Mutating a minibinder against a DUF992 protein

The starting design is a 66-residue minibinder that lays its strands against a loop-rich surface of its target, a DUF992 domain-containing protein from Hyphomicrobiales.

Target sequence: MLKPFALLAASTLAAVIGTSCPTQAGEVECHANKEYHVAVQSYDEDAGSRLAVTALKGKKKSARCTFDASKADLLIGEQGDPLWFDKLAGKFLILRRSTGPQGDLVVYDLESRKPVLDVPADDYELSGNRLSFWQRERQATAKDCPTFAENQANGLGSVISVRKTLDTKTLKVAATTEQRCDATQ

Starting design: MERYKAFLWSYEDRKLYRYRIELEGDEVPIIAAVEENPFYFVGQRLPAEFGPNGRLQVRDLYTKKL

Predicted complex (target, then binder):
Amino acid sequence: MLKPFALLAASTLAAVIGTSCPTQAGEVECHANKEYHVAVQSYDEDAGSRLAVTALKGKKKSARCTFDASKADLLIGEQGDPLWFDKLAGKFLILRRSTGPQGDLVVYDLESRKPVLDVPADDYELSGNRLSFWQRERQATAKDCPTFAENQANGLGSVISVRKTLDTKTLKVAATTEQRCDATQ
Amino acid sequence: MERYKAFLWSYEDRKLYRYRIELEGDEVPIIAAVEENPFYFVGQRLPAEFGPNGRLQVRDLYTKKL
């Protein structure tokens, strides 16, 4: 509705056809290490963001933080997939998929350009060659969850989470025997 | 009347649901159904408050002011 009035912009000499139609993009932020540059642009009209990944290959990063899909080696985050940047660690891009306090843990291997983890989890720790995380596996009961009643009193559900590890060299996931009860919305 | 877009990622359905919220005065908002809405929260009064980031907090929803 308001977008047609934005088309009355008086800054352009040329006729307002096609390419001058204002499509409002969200804010852009940039993250980089020695190997990769990631430009992140939030959607203006939807939850989530687009991420444009570029391998630096020994080059210096650009001084300007801009989003340019045409120059990206890998584009992540389509509309309807509410992804958010969390961390860039070596060749691993760690994202959250969420619209609230809980969501999915999504990890890309930027060398292969493929996701290596996409699971219902929030907490993670990265140390050495291991990414440790708590994956929500099943509904909890009052019998197996010490905080079940407290969670229920707060209007929350309860789930059993299993601690798992991703080996960052082999990309294999292994479950541990550690479990905990987590509150859920 | 203030209006918001609201978004809910369902990790069970693996789907993003979209809603509109109309907030009138100091009353608890009533979430109106929008496209692709499974009628979740339709016609219900839900607690609403602003979070530390200034966003409207309605259960597990991400919101944007219209």

None of these binders was made or assayed, and all structures and binding effects are predictions.

The binder's K5, F7, R18 and K64 meet an acidic target loop running from Y43 to A47. Its W9 and Y62 both make backbone hydrogen bonds to target T99, and its R14 forms a salt bridge with target D118. Mutations are always in the binder, and each mutant is compared with the parent sequence, the best design up to that point.

Y62E replaces a tyrosine that rests against target A47, W84 and T99. The mutation is predicted to be damaging. No reliable pose emerges, but glutamate probably gives up the ring's packing while bringing negative charge near the acidic loop.

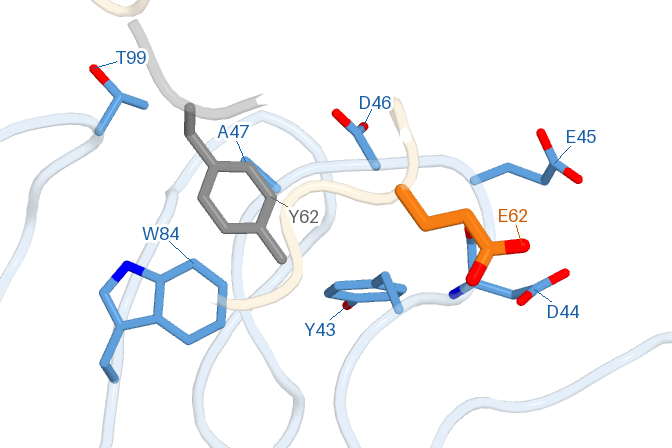
Y62E is laid onto the parent's pose, with the old side chain in gray, the new one in orange and target residues, including A47, W84 and T99, in blue. Each close-up shows one of several predicted models, with close polar atoms joined by dashes; the text follows the consensus of the predictions, so the two can differ.

K64R changes a lysine that hydrogen-bonds to the backbone of target Y43 and D44. This swap is predicted to be tolerated, with no real gain, so the parent sequence keeps lysine. Arginine makes the same bonds, which likely explains the tie.

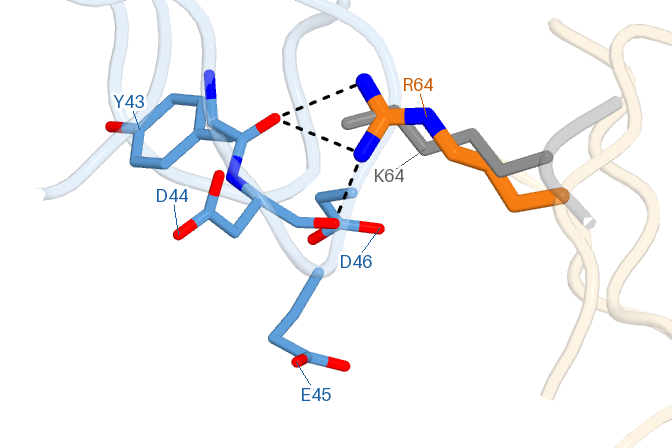
K64R is shown beside target residues Y43 to D46.

R18Y puts tyrosine in place of the arginine that pairs with target D46. It is predicted to be harmful, and the mutant cannot be placed with confidence. A neutral ring cannot form a salt bridge, so the charge at this position probably matters.

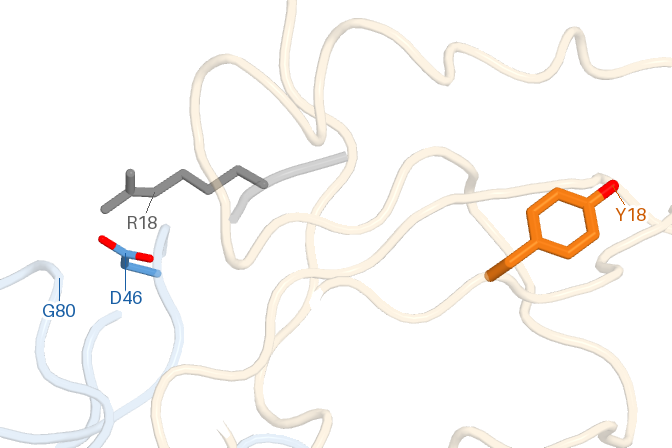
R18Y is overlaid on the parent's pose near target D46 and G80.

In the parent sequence, L16 lies against target G80. Mutating it, as L16H, is predicted to be damaging. The pose is uncertain, though a polar, rigid histidine may fit less well than leucine over the backbone that glycine leaves exposed.

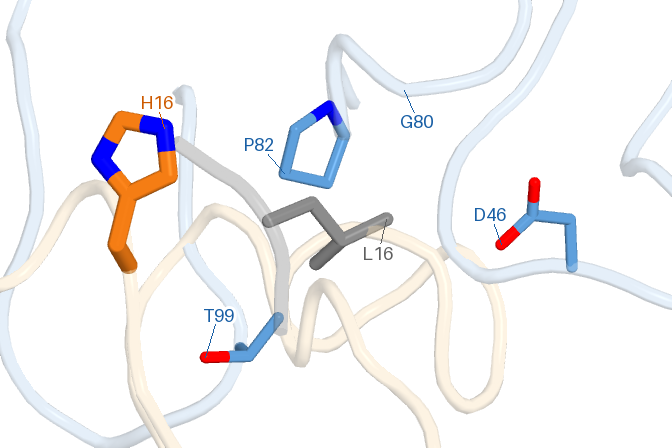
L16H is set on the parent's pose among target D46, G80, P82 and T99.

W9A+R18I+L61R+Y62V alters R18 and Y62 again, along with L61, which grazes target T99, and W9, which contacts target P82, R97, T99 and D104. The combination is predicted to be harmful and yields no dependable pose. Losing aromatic rings and a salt bridge is a plausible cause, but no single mutation can be blamed.

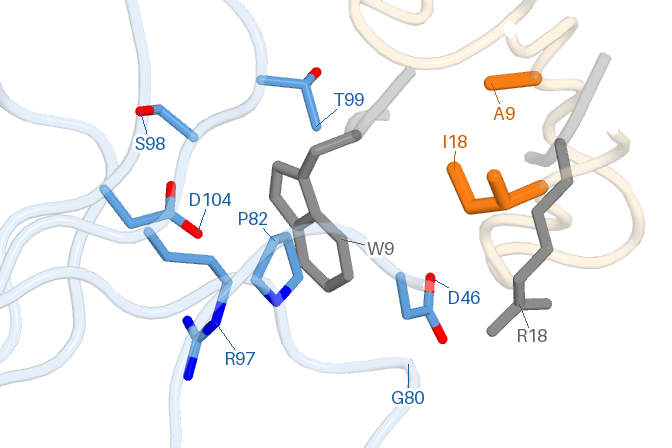
W9A and R18I are laid onto the parent's pose near target D46, P82, R97, T99 and D104.

Y11R replaces a loop tyrosine that only brushes target Q102, D104 and R136. This mutation is predicted to be highly advantageous, and the mutant becomes the parent sequence. R11 forms salt bridges with target D104 and D118, hydrogen-bonds to the D118 backbone and lies along V119 and P120. Pairing with these aspartates apparently outweighs any repulsion from the target's nearby R97.

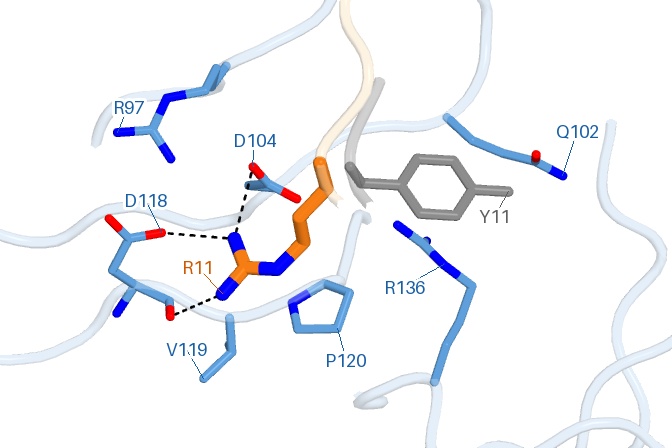
Y11R is shown with target R97, D104, D118, V119 and P120.

F41R changes a loop residue that has no lasting contact with the target. It is predicted to be helpful and joins Y11R in the parent sequence. The arginine makes no persistent contact either, so the interface does not explain the gain.

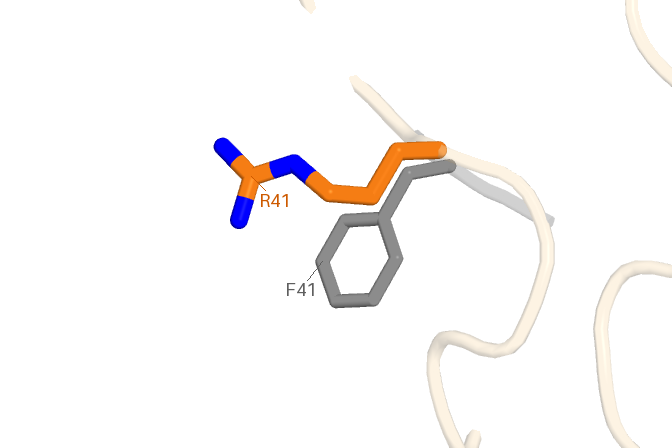
F41R is shown with no target residue close enough to draw.

In F7Y+R11L+L61S+K64E, the old F7 covers target E45, D46 and A47, R11 holds D104 and D118, L61 skims T99, and K64 bonds to the acidic loop. Together these mutations are predicted to be severely damaging, and no trustworthy pose results. Removing the R11 salt bridges and facing an acidic loop with glutamate are both likely costs, though this mutant cannot separate them.

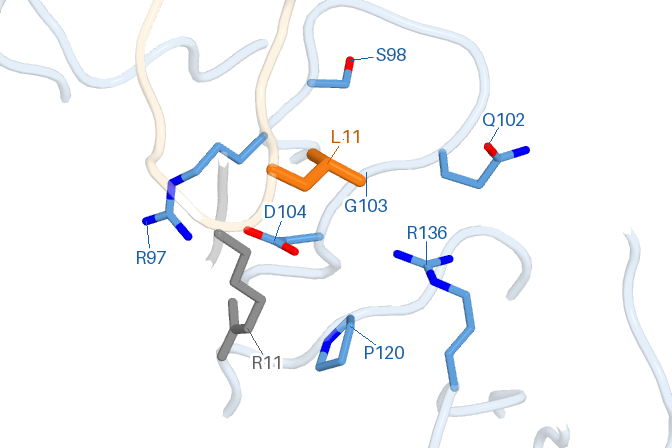
R11L is overlaid on the parent's pose near target R97, D104 and P120.

N53D+D60I+L61S+Y62A changes Y62, seated against target A47, W84 and T99, and three loop residues. Of these, N53 has no steady partner, D60 lightly touches target T99 to P101 and Q185, and L61 just reaches T99. The set is predicted to be very harmful. The binder adopts a different pose, with A62 out of steady contact, D53 grazing target W84, and I60 and S61 grazing Q185. Loss of the tyrosine may contribute, as the result for Y62E suggests.

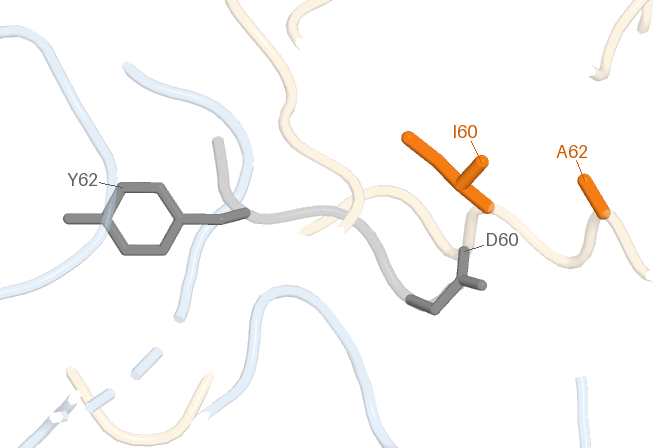
Y62A and D60I are shown with the parent laid onto the mutant's pose and no target residue near enough to draw.

R11K keeps the positive charge at the position that bridges target D104 and D118. The exchange is predicted to be strongly damaging. The pose shifts, and K11 only skims target Q102, R136 and T184, while binder R14 picks up a salt bridge to D104. Charge alone seems insufficient here: arginine's longer reach and flat guanidinium group can probably span partners that lysine's single amine cannot.

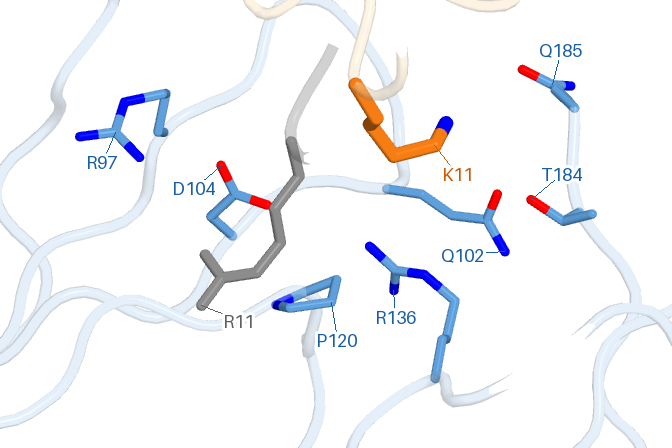
R11K is shown with target R97, Q102, D104, R136 and T184.

Y62N puts a small, neutral amide where the ring meets target A47, W84 and T99. It is predicted to be harmful. N62 retains contact with A47 and the backbone bond to T99 but no longer reaches W84, and binder K64 loses its bond to target D44. Since both asparagine and glutamate fall short, the ring's packing probably matters in its own right.

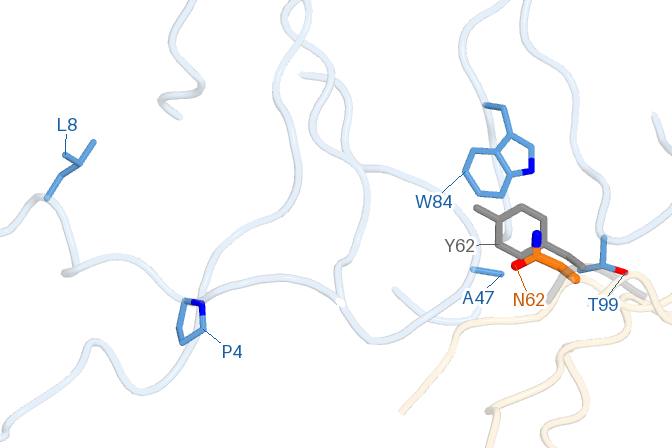
Y62N is shown near target A47, W84 and T99.

R59K shortens a loop residue in glancing contact with target P101 and Q185. This change is predicted to be damaging. K59 has no steady partner, and the pose shifts. Binder D60 and K64 gain packing against target P101 and D44, respectively, but binder K5 trades its salt bridge with target E45 for a hydrogen bond to that residue's backbone. The cost may therefore be indirect.

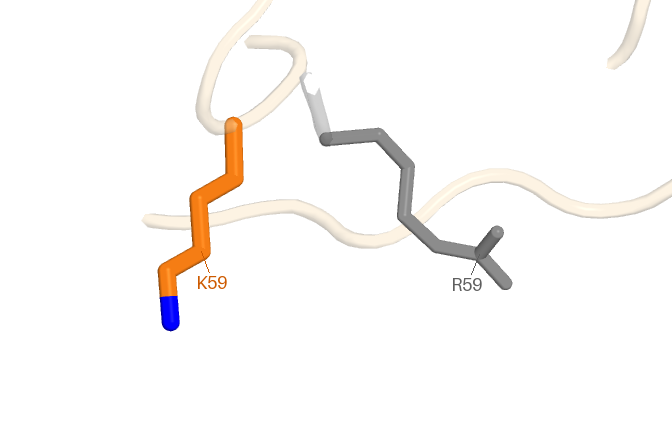
R59K is shown with the parent laid onto the mutant's pose and no target residue within drawing range.

L61N makes a polar residue of the leucine that grazes target T99. The mutation is predicted to be harmful. In a shifted pose, N61 forms a backbone-to-backbone hydrogen bond with T99, and binder F7 also settles against that threonine. These added contacts do not explain the setback.

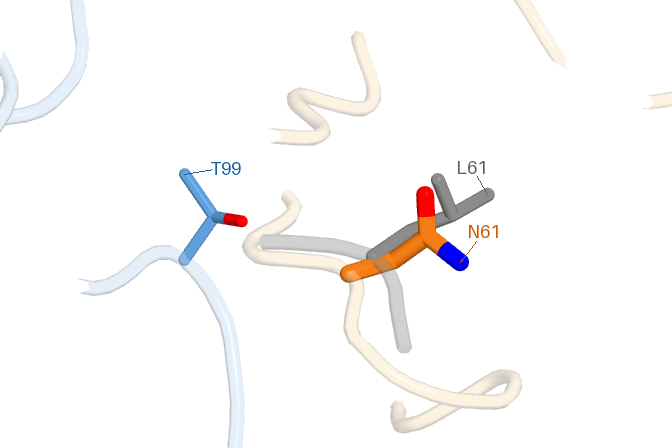
L61N is shown beside target T99.

F7Q+P29V+D60N+K64R spans both sides of the site. Beforehand, F7 covers target E45 to A47, P29 has no stable contact, D60 brushes target T99 to P101 and Q185, and K64 bonds to target Y43 and D44. The combination is predicted to be highly advantageous, and all of it enters the parent sequence.

Q7 hydrogen-bonds to target D46 and to the backbone of E45 and A47. N60 nestles against target G100 to Q102, making a backbone hydrogen bond to T99 and bonding to the Q102 backbone. V29 has no steady contact, and R64 keeps only the bond to D44. Elsewhere, binder K5 gains a bond to the target E45 backbone, W9 loses its packing with T99 and its bond to D104, and L16 loses contact with P82. The amides at positions 7 and 60 plausibly help because they can both donate and accept hydrogen bonds along exposed loops, but neither mutation is examined alone.

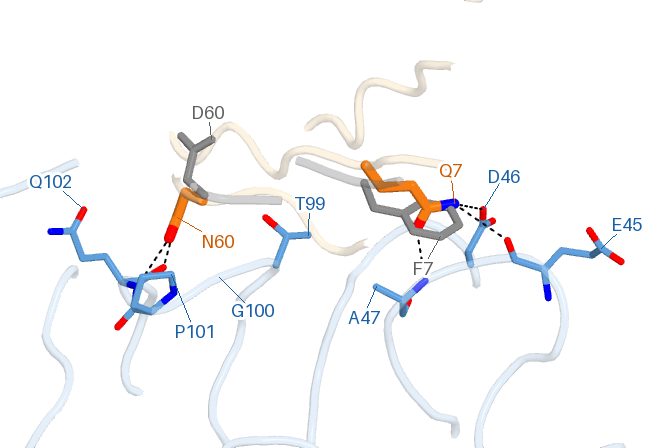
F7Q and D60N are shown with target E45 to A47 and T99 to Q102.

R64F replaces the arginine bonded to the backbone of target D44. It is predicted to be harmless but brings no clear benefit, so R64 stays. The phenylalanine leans on target E45 and D46, and this packing may make up for the lost hydrogen bond.

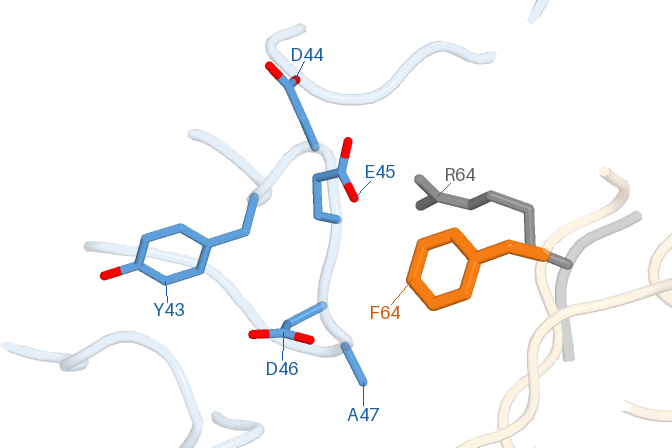
R64F is shown beside target residues Y43 to A47.

The best design overall carries F7Q+Y11R+P29V+F41R+D60N+K64R. It is predicted to bind far better than the starting design, and its interface is modelled with confidence.

Final design: MERYKAQLWSREDRKLYRYRIELEGDEVVIIAAVEENPFYRVGQRLPAEFGPNGRLQVRNLYTRKL

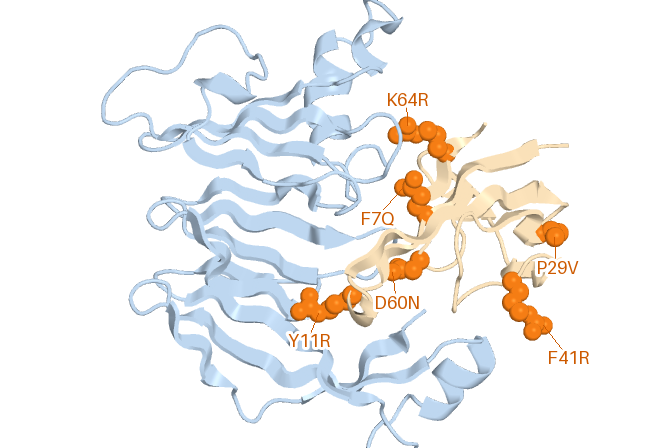
The final complex is shown with the target in pale blue, the binder in pale orange and the side chains that differ from the start as orange spheres.

For this target, the predictions favor arginine at binder position 11 to engage target D104 and D118, and tyrosine at 62 to sit against target A47, W84 and T99. They also favor arginine at 18 opposite target D46, and leucine at 16 over target G80. The best design keeps W9 against target P82 and R97 and K5 paired with target E45, and it places amides at 7 and 60 along the target's loops, although none of these positions is probed on its own. Position 64 accepts lysine, arginine or phenylalanine, and arginine is preferred to phenylalanine at 41 for reasons the contacts do not reveal.

The predictions argue against shrinking Y62 to a polar or acidic residue, putting tyrosine at 18 or histidine at 16, and replacing L61 with asparagine. They also caution against treating lysine as a stand-in for arginine, above all at position 11, but even at 59, where the side chain scarcely meets the target.